The site poses a problem in mixed chemistry: a stretch rich in aspartate lies beside a helix that displays both hydrophobic and charged side chains. A binder has to cover the greasy patches while giving polar partners to any charges it buries. The target is the Phage-Barnase-EndoU-ColicinE5/D-RelE like nuclease 2 domain-containing protein from Atribacterota, possibly a single domain of it, and the binder is an antibody Fv. All structures and outcomes here are computed predictions, and none comes from an assay.

Target: MEIVCFPSDIDPDGKLYVDEKLEKYKRDYLTYILQFKDAERKLRRDIDREQFDIYVRTEHITYIDGELWEFRFPKQSKRGVLRVYFAFSTIKNDKIILFDCEVKTKKQSNTKTAMKRLRIYRKWEKEVKNHEGKKPKGSI

Starting Fv: VH: QVQLVQSGAEVRKPGASVKVSCKASGDGFSVYAWSWVRQAPGQGLEWMGGIIPLLDKTNYAQAFQGRVTITANESTSTAYMELSSLRSEDTAIYYCARGELYSPSLAYWGAGTLVTVSS VL: DIQMTQSPSTLSASIGDRVTITCRASEGKIKNLAWYQQKPGKAPKLLIYKVSTLQSGAPSRFSGSGSGTDFTLTISSLQPDDFATYYCQQSRRRLQTFGGGTKLEIK

Co-folded model of the target and the binder:
Amino acid sequence: MEIVCFPSDIDPDGKLYVDEKLEKYKRDYLTYILQFKDAERKLRRDIDREQFDIYVRTEHITYIDGELWEFRFPKQSKRGVLRVYFAFSTIKNDKIILFDCEVKTKKQSNTKTAMKRLRIYRKWEKEVKNHEGKKPKGSI
Amino acid sequence: QVQLVQSGAEVRKPGASVKVSCKASGDGFSVYAWSWVRQAPGQGLEWMGGIIPLLDKTNYAQAFQGRVTITANESTSTAYMELSSLRSEDTAIYYCARGELYSPSLAYWGAGTLVTVSS
Amino acid sequence: DIQMTQSPSTLSASIGDRVTITCRASEGKIKNLAWYQQKPGKAPKLLIYKVSTLQSGAPSRFSGSGSGTDFTLTISSLQPDDFATYYCQQSRRRLQTFGGGTKLEIK
Repeated sequence: MEIVCFPSDIDPDGKLYVDEKLEKYKRDYLTYILQFKDAERKLRRDIDREQFDIYVRTEHITYIDGELWEFRFPKQSKRGVLRVYFAFSTIKNDKIILFDCEVKTKKQSNTKTAMKRLRIYRKWEKEVKNHEGKKPKGSI
Repeated sequence: QVQLVQSGAEVRKPGASVKVSCKASGDGFSVYAWSWVRQAPGQGLEWMGGIIPLLDKTNYAQAFQGRVTITANESTSTAYMELSSLRSEDTAIYYCARGELYSPSLAYWGAGTLVTVSS
Repeated sequence: DIQMTQSPSTLSASIGDRVTITCRASEGKIKNLAWYQQKPGKAPKLLIYKVSTLQSGAPSRFSGSGSGTDFTLTISSLQPDDFATYYCQQSRRRLQTFGGGTKLEIK
């Protein structure tokens, strides 16, 4: 499974928003970040979504709303839960895009930033689909 | 195939401002990186700054920070560069250029706009 | 800002020669390095991007190599159409810098 951080597909050498925000959490939540990074590593080697389905069954990955999903590490804790918001690519199979993250002690997710970035990414995907439909022979 | 049509040559006095436009043909104006690059007579290329309209995200070279403003109008598929407090050293050809999907490298270039700064 | 030092500033060569042009960055780990060709009175033309990827439509005699701070453009067998000025360009954190250029002249 391919995992990219918004806005890398649109701005290839720009700042990666989730990665930058995780660095801010590193001092107080290093073990949460390490669990998420371990999950990323496993999912990048995933075959036929076997590991993804395990994370869904164990509630480390949950569906939210309107194409948005989240990672959760740990599954629950009084100190809070690291949530990493993502969606699937509409132009490439087995690709997800990370839009935002937060550590929350309350149950309600704050998805406003992730949803805004997802809308921008979907607009970009529409333009890519149009461009690839017109692409000259010999481009990959 | 994208074509980049730049505004015509400009003459200005020192201390004035100039605004150069770059109209793009084709689809997808907002999803690409747009850059402005200048070249003084007999000199090399100098990157001034750029914009990704979809992200509303601008960056400027340190040498132009505070003097350059880069904007875009998505409805007209037009990028703009405004350079203020002009000096004679700002006499140059000003190019607009567009990146490609997945790359910041400048795949498409306008023909350039000559800006002359003289008293 | 990263400085790009391009060498040589002028190079004389004959048709059929193998030509090498170099760029050095002031700071390391450049991943987005491009090479451009410019002829008098014309806009630059992209030849190589991401260090070594040949741009669509560019002749296969052009190749790019390097990593870290040191990068090279090679023309395997110089053709008459290749006499031009060549520029390297790095991009990092959305800041771009051109090298000073190399004028490739007929010997």

Binder residues carry H: for the heavy chain or L: for the light, numbered sequentially along each chain; unprefixed residues are the target's. The starting Fv is the first running best.

## Mutant 1

The swaps are H:p.Gly28Ser/p.Ala33Gly/p.Tyr102Arg. In CDR-H1, H:Gly28 grazes Glu127 and H:Ala33 has no steady contact; in CDR-H3, H:Tyr102 lies against Asp9 and Trp124. As a result of these swaps, predicted affinity is lost.

H:Ser28 hydrogen-bonds to Glu127, H:Gly33 stays out of contact, and H:Arg102 keeps Trp124 while pairing with Glu132. However, the salt bridges from H:Asp27 to Lys134 and from framework H:Glu74 to Lys123 disappear, which may outweigh those gains.

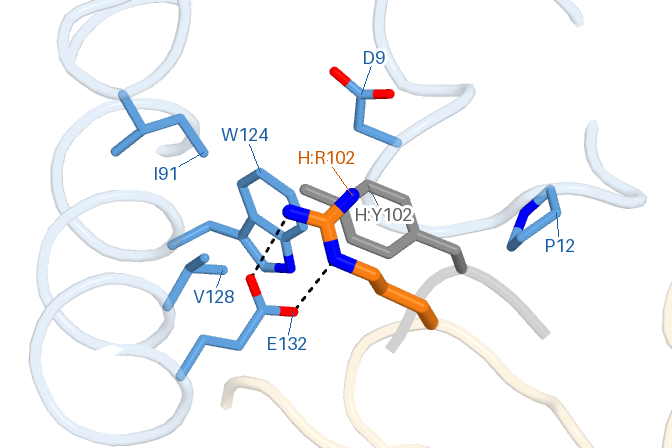
H:p.Tyr102Arg near Asp9, Trp124 and Glu132, with the old side chain gray, the new one orange and target residues blue. Each close-up shows one of several predicted models, with close polar atoms joined by dashes; the text follows the consensus of the predictions, so the two can differ.

## Mutant 2

In H:p.Gly28Ser/p.Leu54Ile/p.Pro104Arg, the glycine beside Glu127 changes along with CDR-H2's H:Leu54, which covers Ile120, Lys123 and Trp124, and CDR-H3's H:Pro104, which rests on Pro12 and Asp13. Where these swaps are made, modelled affinity slips.

H:Ser28 again bonds to Glu127, H:Ile54 misses Trp124, and H:Arg104 bonds to the Ile10 backbone. The Fv shifts, breaking the links from H:Lys57 to Asp11 and L:Ser91 to Asp13, a plausible cost.

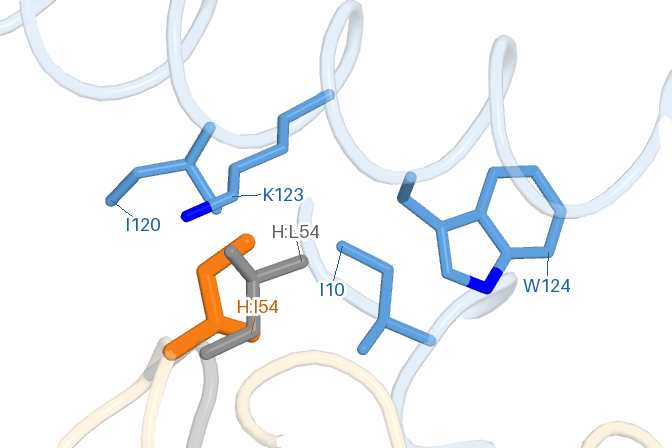
H:p.Leu54Ile beside Ile120, Lys123 and Trp124.

## Mutant 3

This mutant combines H:p.Lys57Phe/p.Leu101Val with L:p.Arg92Asn. H:Lys57 forms a salt bridge with Asp11, H:Leu101 contacts Val128 and His131, and L:Arg92 in CDR-L3 makes a backbone hydrogen bond to Asp13. With these present, the hold on the target is predicted to loosen greatly.

No reliable binding arrangement emerges. Phenylalanine cannot offset an aspartate's charge and valine has less reach than leucine, but the blame cannot be divided.

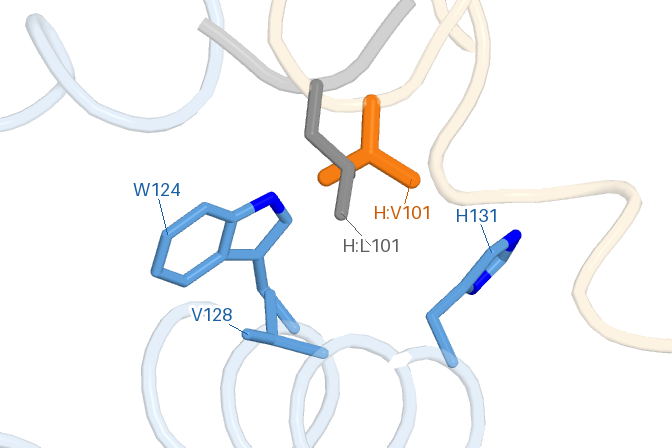
H:p.Leu101Val with Trp124, Val128 and His131.

## Mutant 4

H:p.Tyr102Leu/p.Ser103Phe replaces the tyrosine on Asp9 and Trp124 and a serine that just brushes Pro12. The mutant is expected to bind less avidly than the running best.

H:Leu102 retains Trp124 but not Asp9, and H:Phe103 finds no steady partner. The added hydrophobic bulk apparently buries nothing useful.

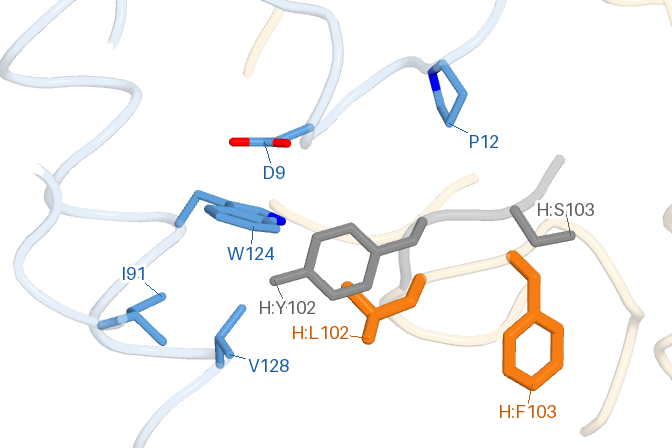
H:p.Tyr102Leu/p.Ser103Phe near Asp9, Pro12 and Trp124.

## Mutant 5

H:p.Ile52Val/p.Ser103Asp alters CDR-H2's H:Ile52, which sits against Asp11, and the serine near Pro12. Computed affinity falls steeply as a result.

The model cannot place the Fv with confidence. Valine removes a carbon from the Asp11 contact, while aspartate brings negative charge toward an acidic loop; either could be responsible.

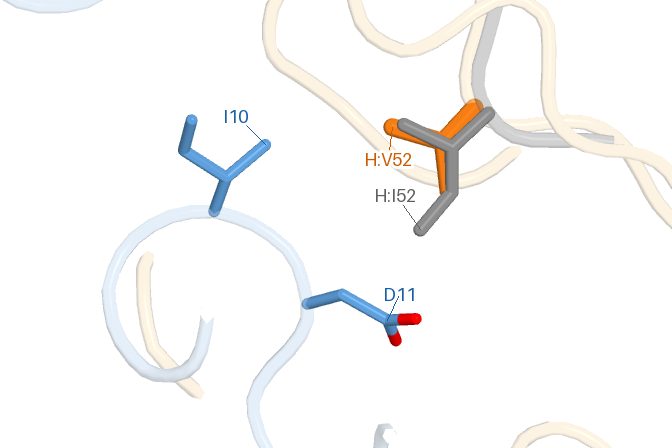
H:p.Ile52Val beside Ile10 and Asp11.

## Mutant 6

Here H:p.Tyr102Arg joins L:p.Arg94Ser. The tyrosine touches Asp9 and Trp124, while L:Arg94 lies along Asp11 and Gly14 and forms a salt bridge with Asp11. Where both swaps are made, predicted affinity climbs, and this becomes the running best.

H:Arg102 contacts Trp124 and pairs with Glu132, this time without the distant losses of mutant 1. L:Ser94 hydrogen-bonds to Asp11 and makes a main-chain bond with Asp13. A small hydroxyl may fit this loop more comfortably than arginine, though neither swap is tested alone.

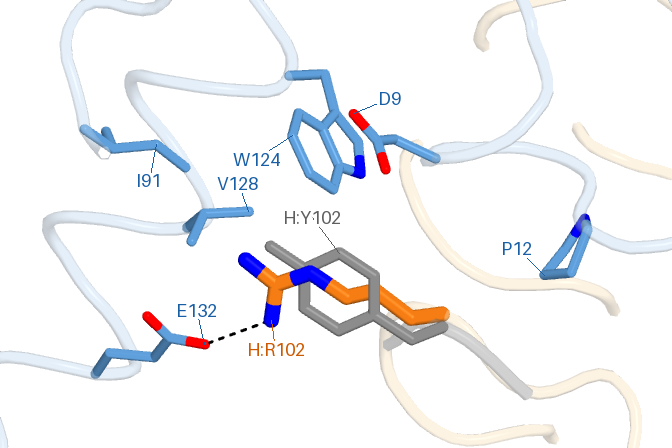
H:p.Tyr102Arg among Asp9, Trp124, Val128 and Glu132.

## Mutant 7

The swaps are H:p.Leu54Pro/p.Lys57Arg and L:p.Ser91Phe. H:Leu54 covers Ile120, Lys123 and Trp124, H:Lys57 pairs with Asp11, and L:Ser91 hydrogen-bonds to Asp13. With all three present, the modelled hold loosens sharply.

H:Arg57 keeps the salt bridge and adds Pro7, Lys15 and Tyr17. Yet H:Pro54 retains only Ile120, L:Phe91 cannot supply serine's hydrogen bond, and H:Leu55, H:Glu74 and H:Arg102 lose Ile10, Lys123 and Trp124, respectively. The new contacts seem poor compensation for this disruption.

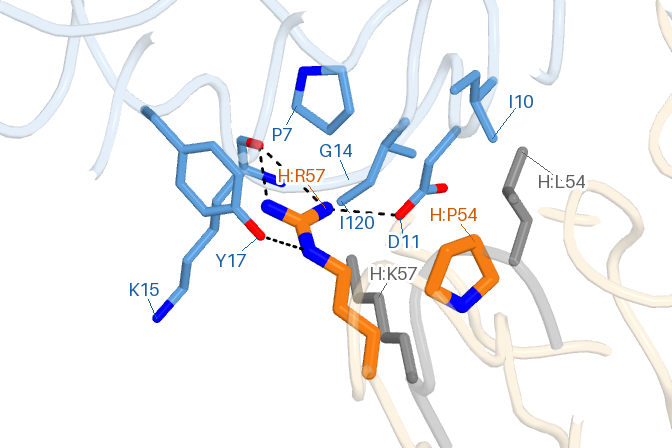
H:p.Leu54Pro/p.Lys57Arg with Pro7, Asp11, Lys15, Tyr17 and Ile120.

## Mutant 8

In H:p.Val31Ile/p.Leu54Ile/p.Glu100Leu, CDR-H1's H:Val31 starts against Trp124 and Glu127, H:Leu54 against Ile120, Lys123 and Trp124, and H:Glu100 without a steady contact. The mutant is predicted to bind more avidly, and all three swaps enter the running best.

H:Ile31 extends to Val128, H:Ile54 keeps Lys123 and Trp124, and H:Tyr32 now packs against and hydrogen-bonds to His131. Fuller coverage of the helix is a likely reason. H:Leu100 makes no steady contact, so any contribution from it is probably indirect.

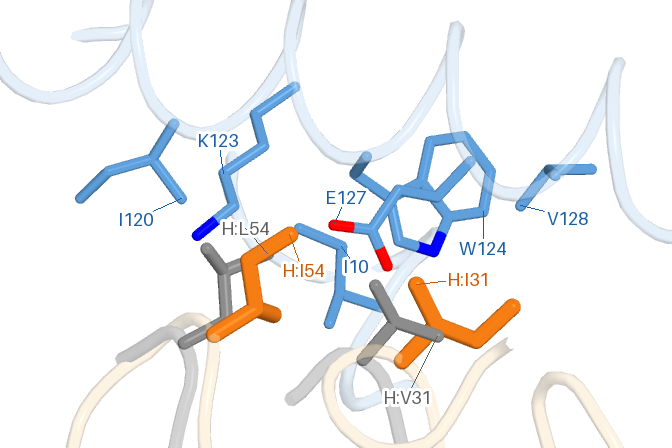
H:p.Val31Ile/p.Leu54Ile along Lys123, Trp124, Glu127 and Val128.

## Mutant 9

H:p.Pro104Arg accompanies L:p.Leu95Pro. The proline now only skims Asp13, and L:Leu95 has no steady target contact. As a result of the pair, computed affinity is lost.

H:Arg104 pairs with Asp11 and touches Asp13, while H:Arg102 leaves Glu132 for Asp9. The contacts do not clearly explain the decline. L:Pro95 stays off the target but might strain CDR-L3.

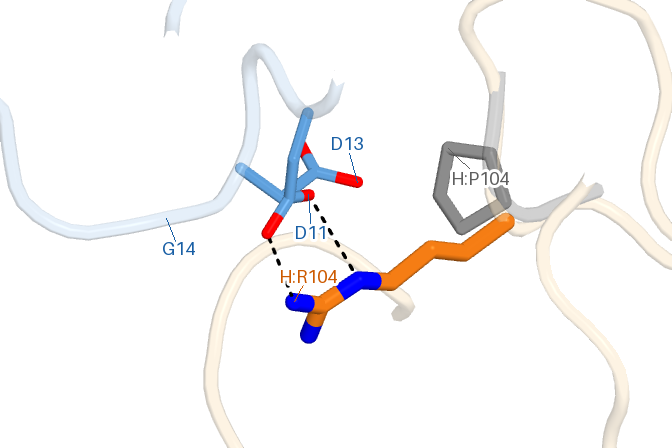
H:p.Pro104Arg near Asp11, Asp13 and Gly14.

## Mutant 10

The swaps are H:p.Asp27Thr/p.Gly28Leu/p.Ile52Ala. H:Asp27 bonds to His131 and pairs with Lys134, H:Gly28 grazes Glu127, and H:Ile52 contacts Asp11. Where these are made, predicted affinity drops a long way.

H:Leu28 reaches His131, but H:Thr27 and H:Ala52 have no steady partners. The Fv moves, taking H:Ile31 off Val128 and H:Tyr32 off His131. Losing support at both the helix and the loop probably explains the size of the fall.

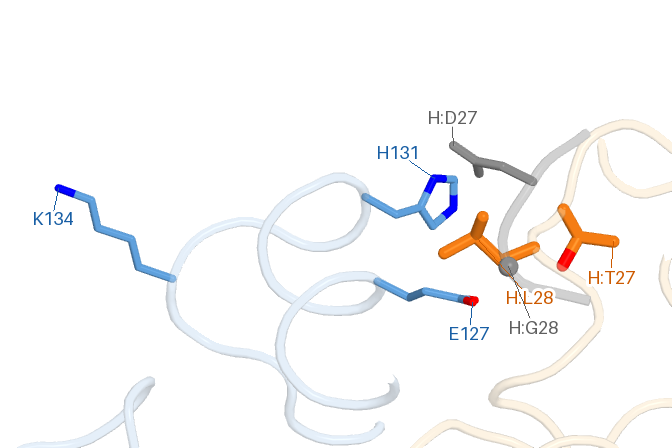
H:p.Asp27Thr/p.Gly28Leu by Glu127, His131 and Lys134.

## Mutant 11

This mutant carries H:p.Leu55Ile and L:p.Arg93Gln/p.Ser94Ala. H:Leu55 nestles against Phe6, Pro7 and Ile10, L:Arg93 bonds main chain to main chain with Asp13, and L:Ser94 bonds to Asp11. With these swaps present, the hold is expected to loosen.

L:Gln93 and L:Ala94 both make backbone bonds to Asp13, but alanine has no hydroxyl for Asp11. H:Ile55 reaches only Ile10, suggesting that branching nearer the backbone suits this hydrophobic patch poorly.

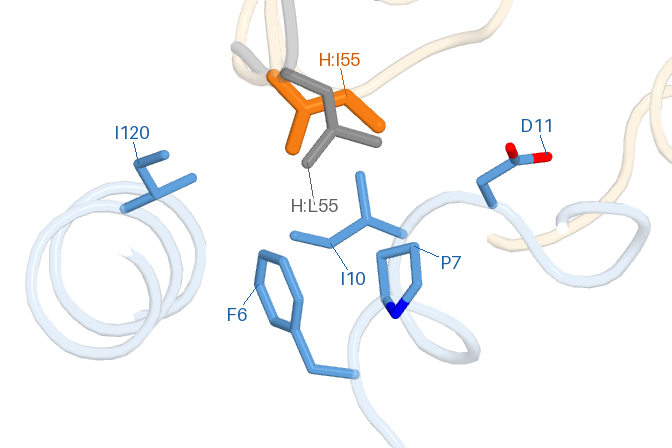
H:p.Leu55Ile with Phe6, Pro7 and Ile10.

## Mutant 12

L:p.Ser91Asn/p.Ser94His replaces the serines that hydrogen-bond to Asp13 and Asp11, respectively. In the model, this mutant binds less avidly than the running best.

Both bonds survive, and L:His94 adds packing on Asp11, Asp13 and Gly14, plus a bond to the Gly14 backbone. These contacts do not account for the loss; larger side chains may carry a hidden cost in strain or desolvation.

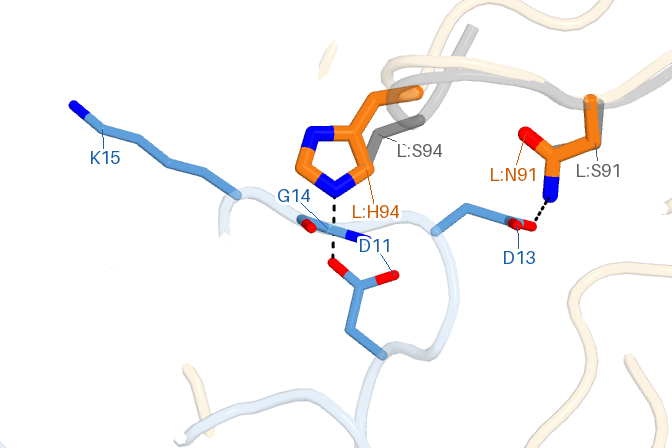
L:p.Ser91Asn/p.Ser94His beside Asp11, Asp13 and Gly14.

## Mutant 13

H:p.Ile52Val/p.Pro104Glu changes the isoleucine on Asp11 and the proline at the edge of Asp13. The result is a large loss of predicted affinity.

H:Val52 gives up Asp11 and only brushes Ile10. H:Glu104 touches Asp13, placing its carboxylate near both aspartates. Charge repulsion probably compounds the lost packing.

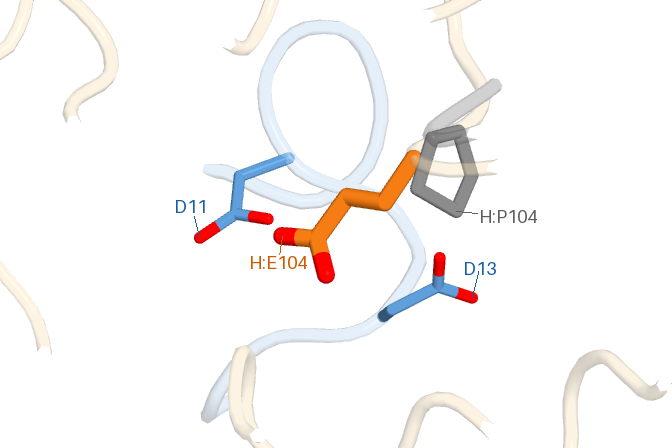
H:p.Pro104Glu next to Asp11 and Asp13.

## Mutant 14

The swaps are H:p.Tyr32Asn/p.Arg102Gly/p.Pro104Leu. H:Tyr32 packs and bonds with His131, H:Arg102 spans Trp124 and Glu132, and H:Pro104 skims Asp13. Where these are made, computed affinity slips.

H:Asn32 has no steady contact, and H:Gly102 merely grazes Asp9, Ile10 and Pro12. H:Leu104 does rest on Asp13, but that seems too little to replace two large side chains on the helix.

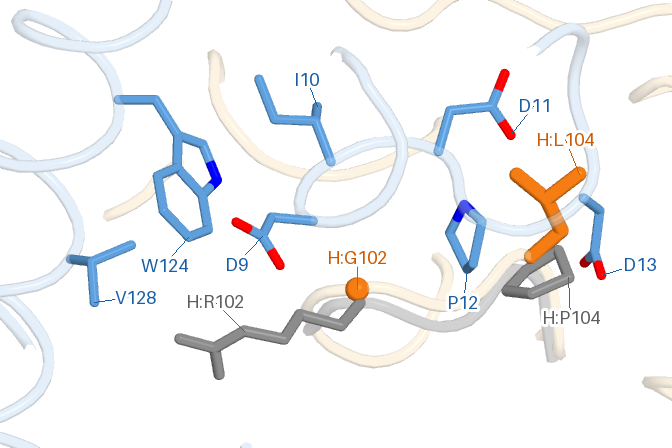
H:p.Arg102Gly/p.Pro104Leu with Asp9, Pro12, Asp13 and Trp124.

## Mutant 15

H:p.Ile52Lys/p.Leu101His is combined with L:p.Arg93Leu. H:Ile52 contacts Asp11, H:Leu101 now lightly touches Val128 and Glu132, and L:Arg93 bonds to the Asp13 backbone. With these present, the predicted hold loosens drastically.

H:Lys52 engages Ile10 instead of pairing with Asp11, H:His101 contacts Val128 and Ile140, and L:Leu93 keeps the backbone bond. H:Ile31 loses Val128 and H:Arg102 loses Glu132. Every replacement of H:Ile52 so far accompanies a large fall, hinting that its shape matters.

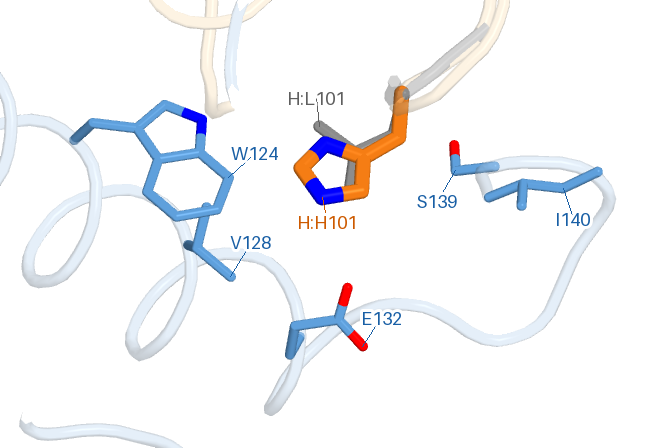
H:p.Leu101His near Val128, Glu132 and Ile140.

## Mutant 16

Here H:p.Ile31Val/p.Arg102Leu joins L:p.Arg92Lys. H:Ile31 covers Trp124, Glu127 and Val128, H:Arg102 contacts Trp124 and Glu132, and L:Arg92 scarcely reaches Asp13. The mutant is expected to bind less avidly than the running best.

L:Lys92 makes a backbone bond to Asp13 and H:Leu101 picks up Ile140. But H:Val31 falls short of Val128, and H:Leu102, lying on Asp9 and Trp124, offers no charge to this acidic neighborhood. Either could explain the decline.

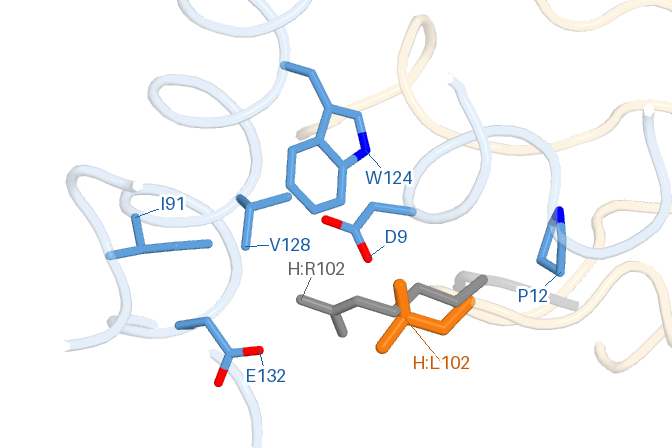
H:p.Arg102Leu among Asp9, Trp124 and Glu132.

## Mutant 17

The swaps are H:p.Tyr32His/p.Pro104His and L:p.Asn32Asp. H:Tyr32 packs and bonds with His131, while H:Pro104 and CDR-L1's L:Asn32 each graze Asp13. As a result of these swaps, predicted affinity is gained, giving a new running best.

H:His32 stays against His131 without the hydrogen bond, and L:Asp32 has no steady contact. H:His104 bonds to Asp11 and rests on Asp13, while H:Arg102 trades Glu132 for Asp9 and Pro12. A compact hydrogen-bonding ring plausibly suits the acidic loop, although its effect is not isolated.

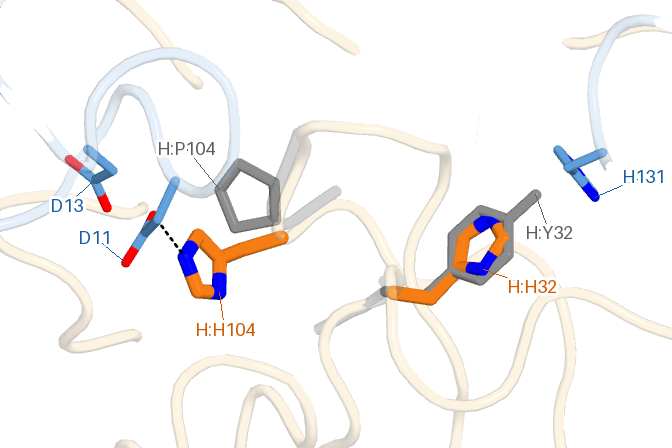
H:p.Tyr32His/p.Pro104His with Asp11, Asp13 and His131.

## The overall best

Mutant 17 is the best design, with a confidently modelled interface and predicted binding far stronger than at the start. It carries H:p.Val31Ile/p.Tyr32His/p.Leu54Ile/p.Glu100Leu/p.Tyr102Arg/p.Pro104His and L:p.Asn32Asp/p.Arg94Ser.

Final Fv: VH: QVQLVQSGAEVRKPGASVKVSCKASGDGFSIHAWSWVRQAPGQGLEWMGGIIPILDKTNYAQAFQGRVTITANESTSTAYMELSSLRSEDTAIYYCARGLLRSHSLAYWGAGTLVTVSS VL: DIQMTQSPSTLSASIGDRVTITCRASEGKIKDLAWYQQKPGKAPKLLIYKVSTLQSGAPSRFSGSGSGTDFTLTISSLQPDDFATYYCQQSRRSLQTFGGGTKLEIK

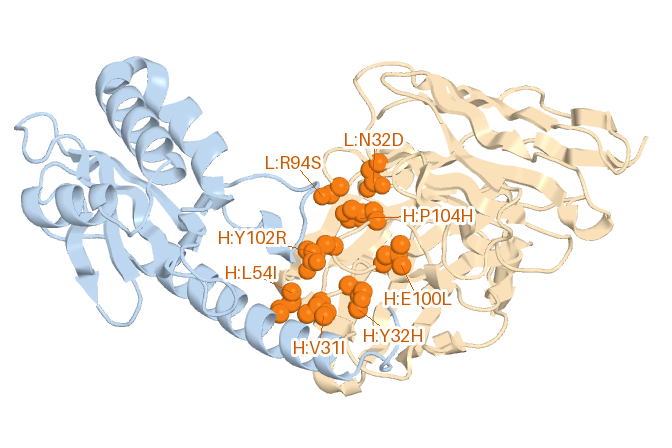
The final complex, with the target pale blue, the binder pale orange and side chains that differ from the start as orange spheres.

## What the target wants

Around Asp11 and Asp13, the predictions favor compact hydrogen-bond donors: serines at L:91 and L:94 and histidine at H:104, backed by H:Lys57 for charge and H:Ile52 for packing. The CDR-L3 backbone also holds Asp13, through a bond at L:93 that survives different side chains. Arginine is favored at H:102, beside Asp9 and Pro12, though its Glu132 salt bridge appears dispensable.

Elsewhere they favor well-fitted aliphatic side chains: H:Leu55 on Phe6, Pro7 and Ile10, and H:Ile31, H:Ile54 and H:Leu101 along the helix around Trp124 and Val128. A ring at H:32 and aspartate at H:27 meet His131, and H:Glu74 pairs with Lys123.

The predictions disfavor acids at H:103 or H:104, replacing H:Ile52, proline at H:54, and enlarging the light-chain serines. Since swaps always come in groups, these preferences are inferences. Extra contacts often accompany weaker predicted binding, so the models favor additions that leave the grip on both loop and helix intact.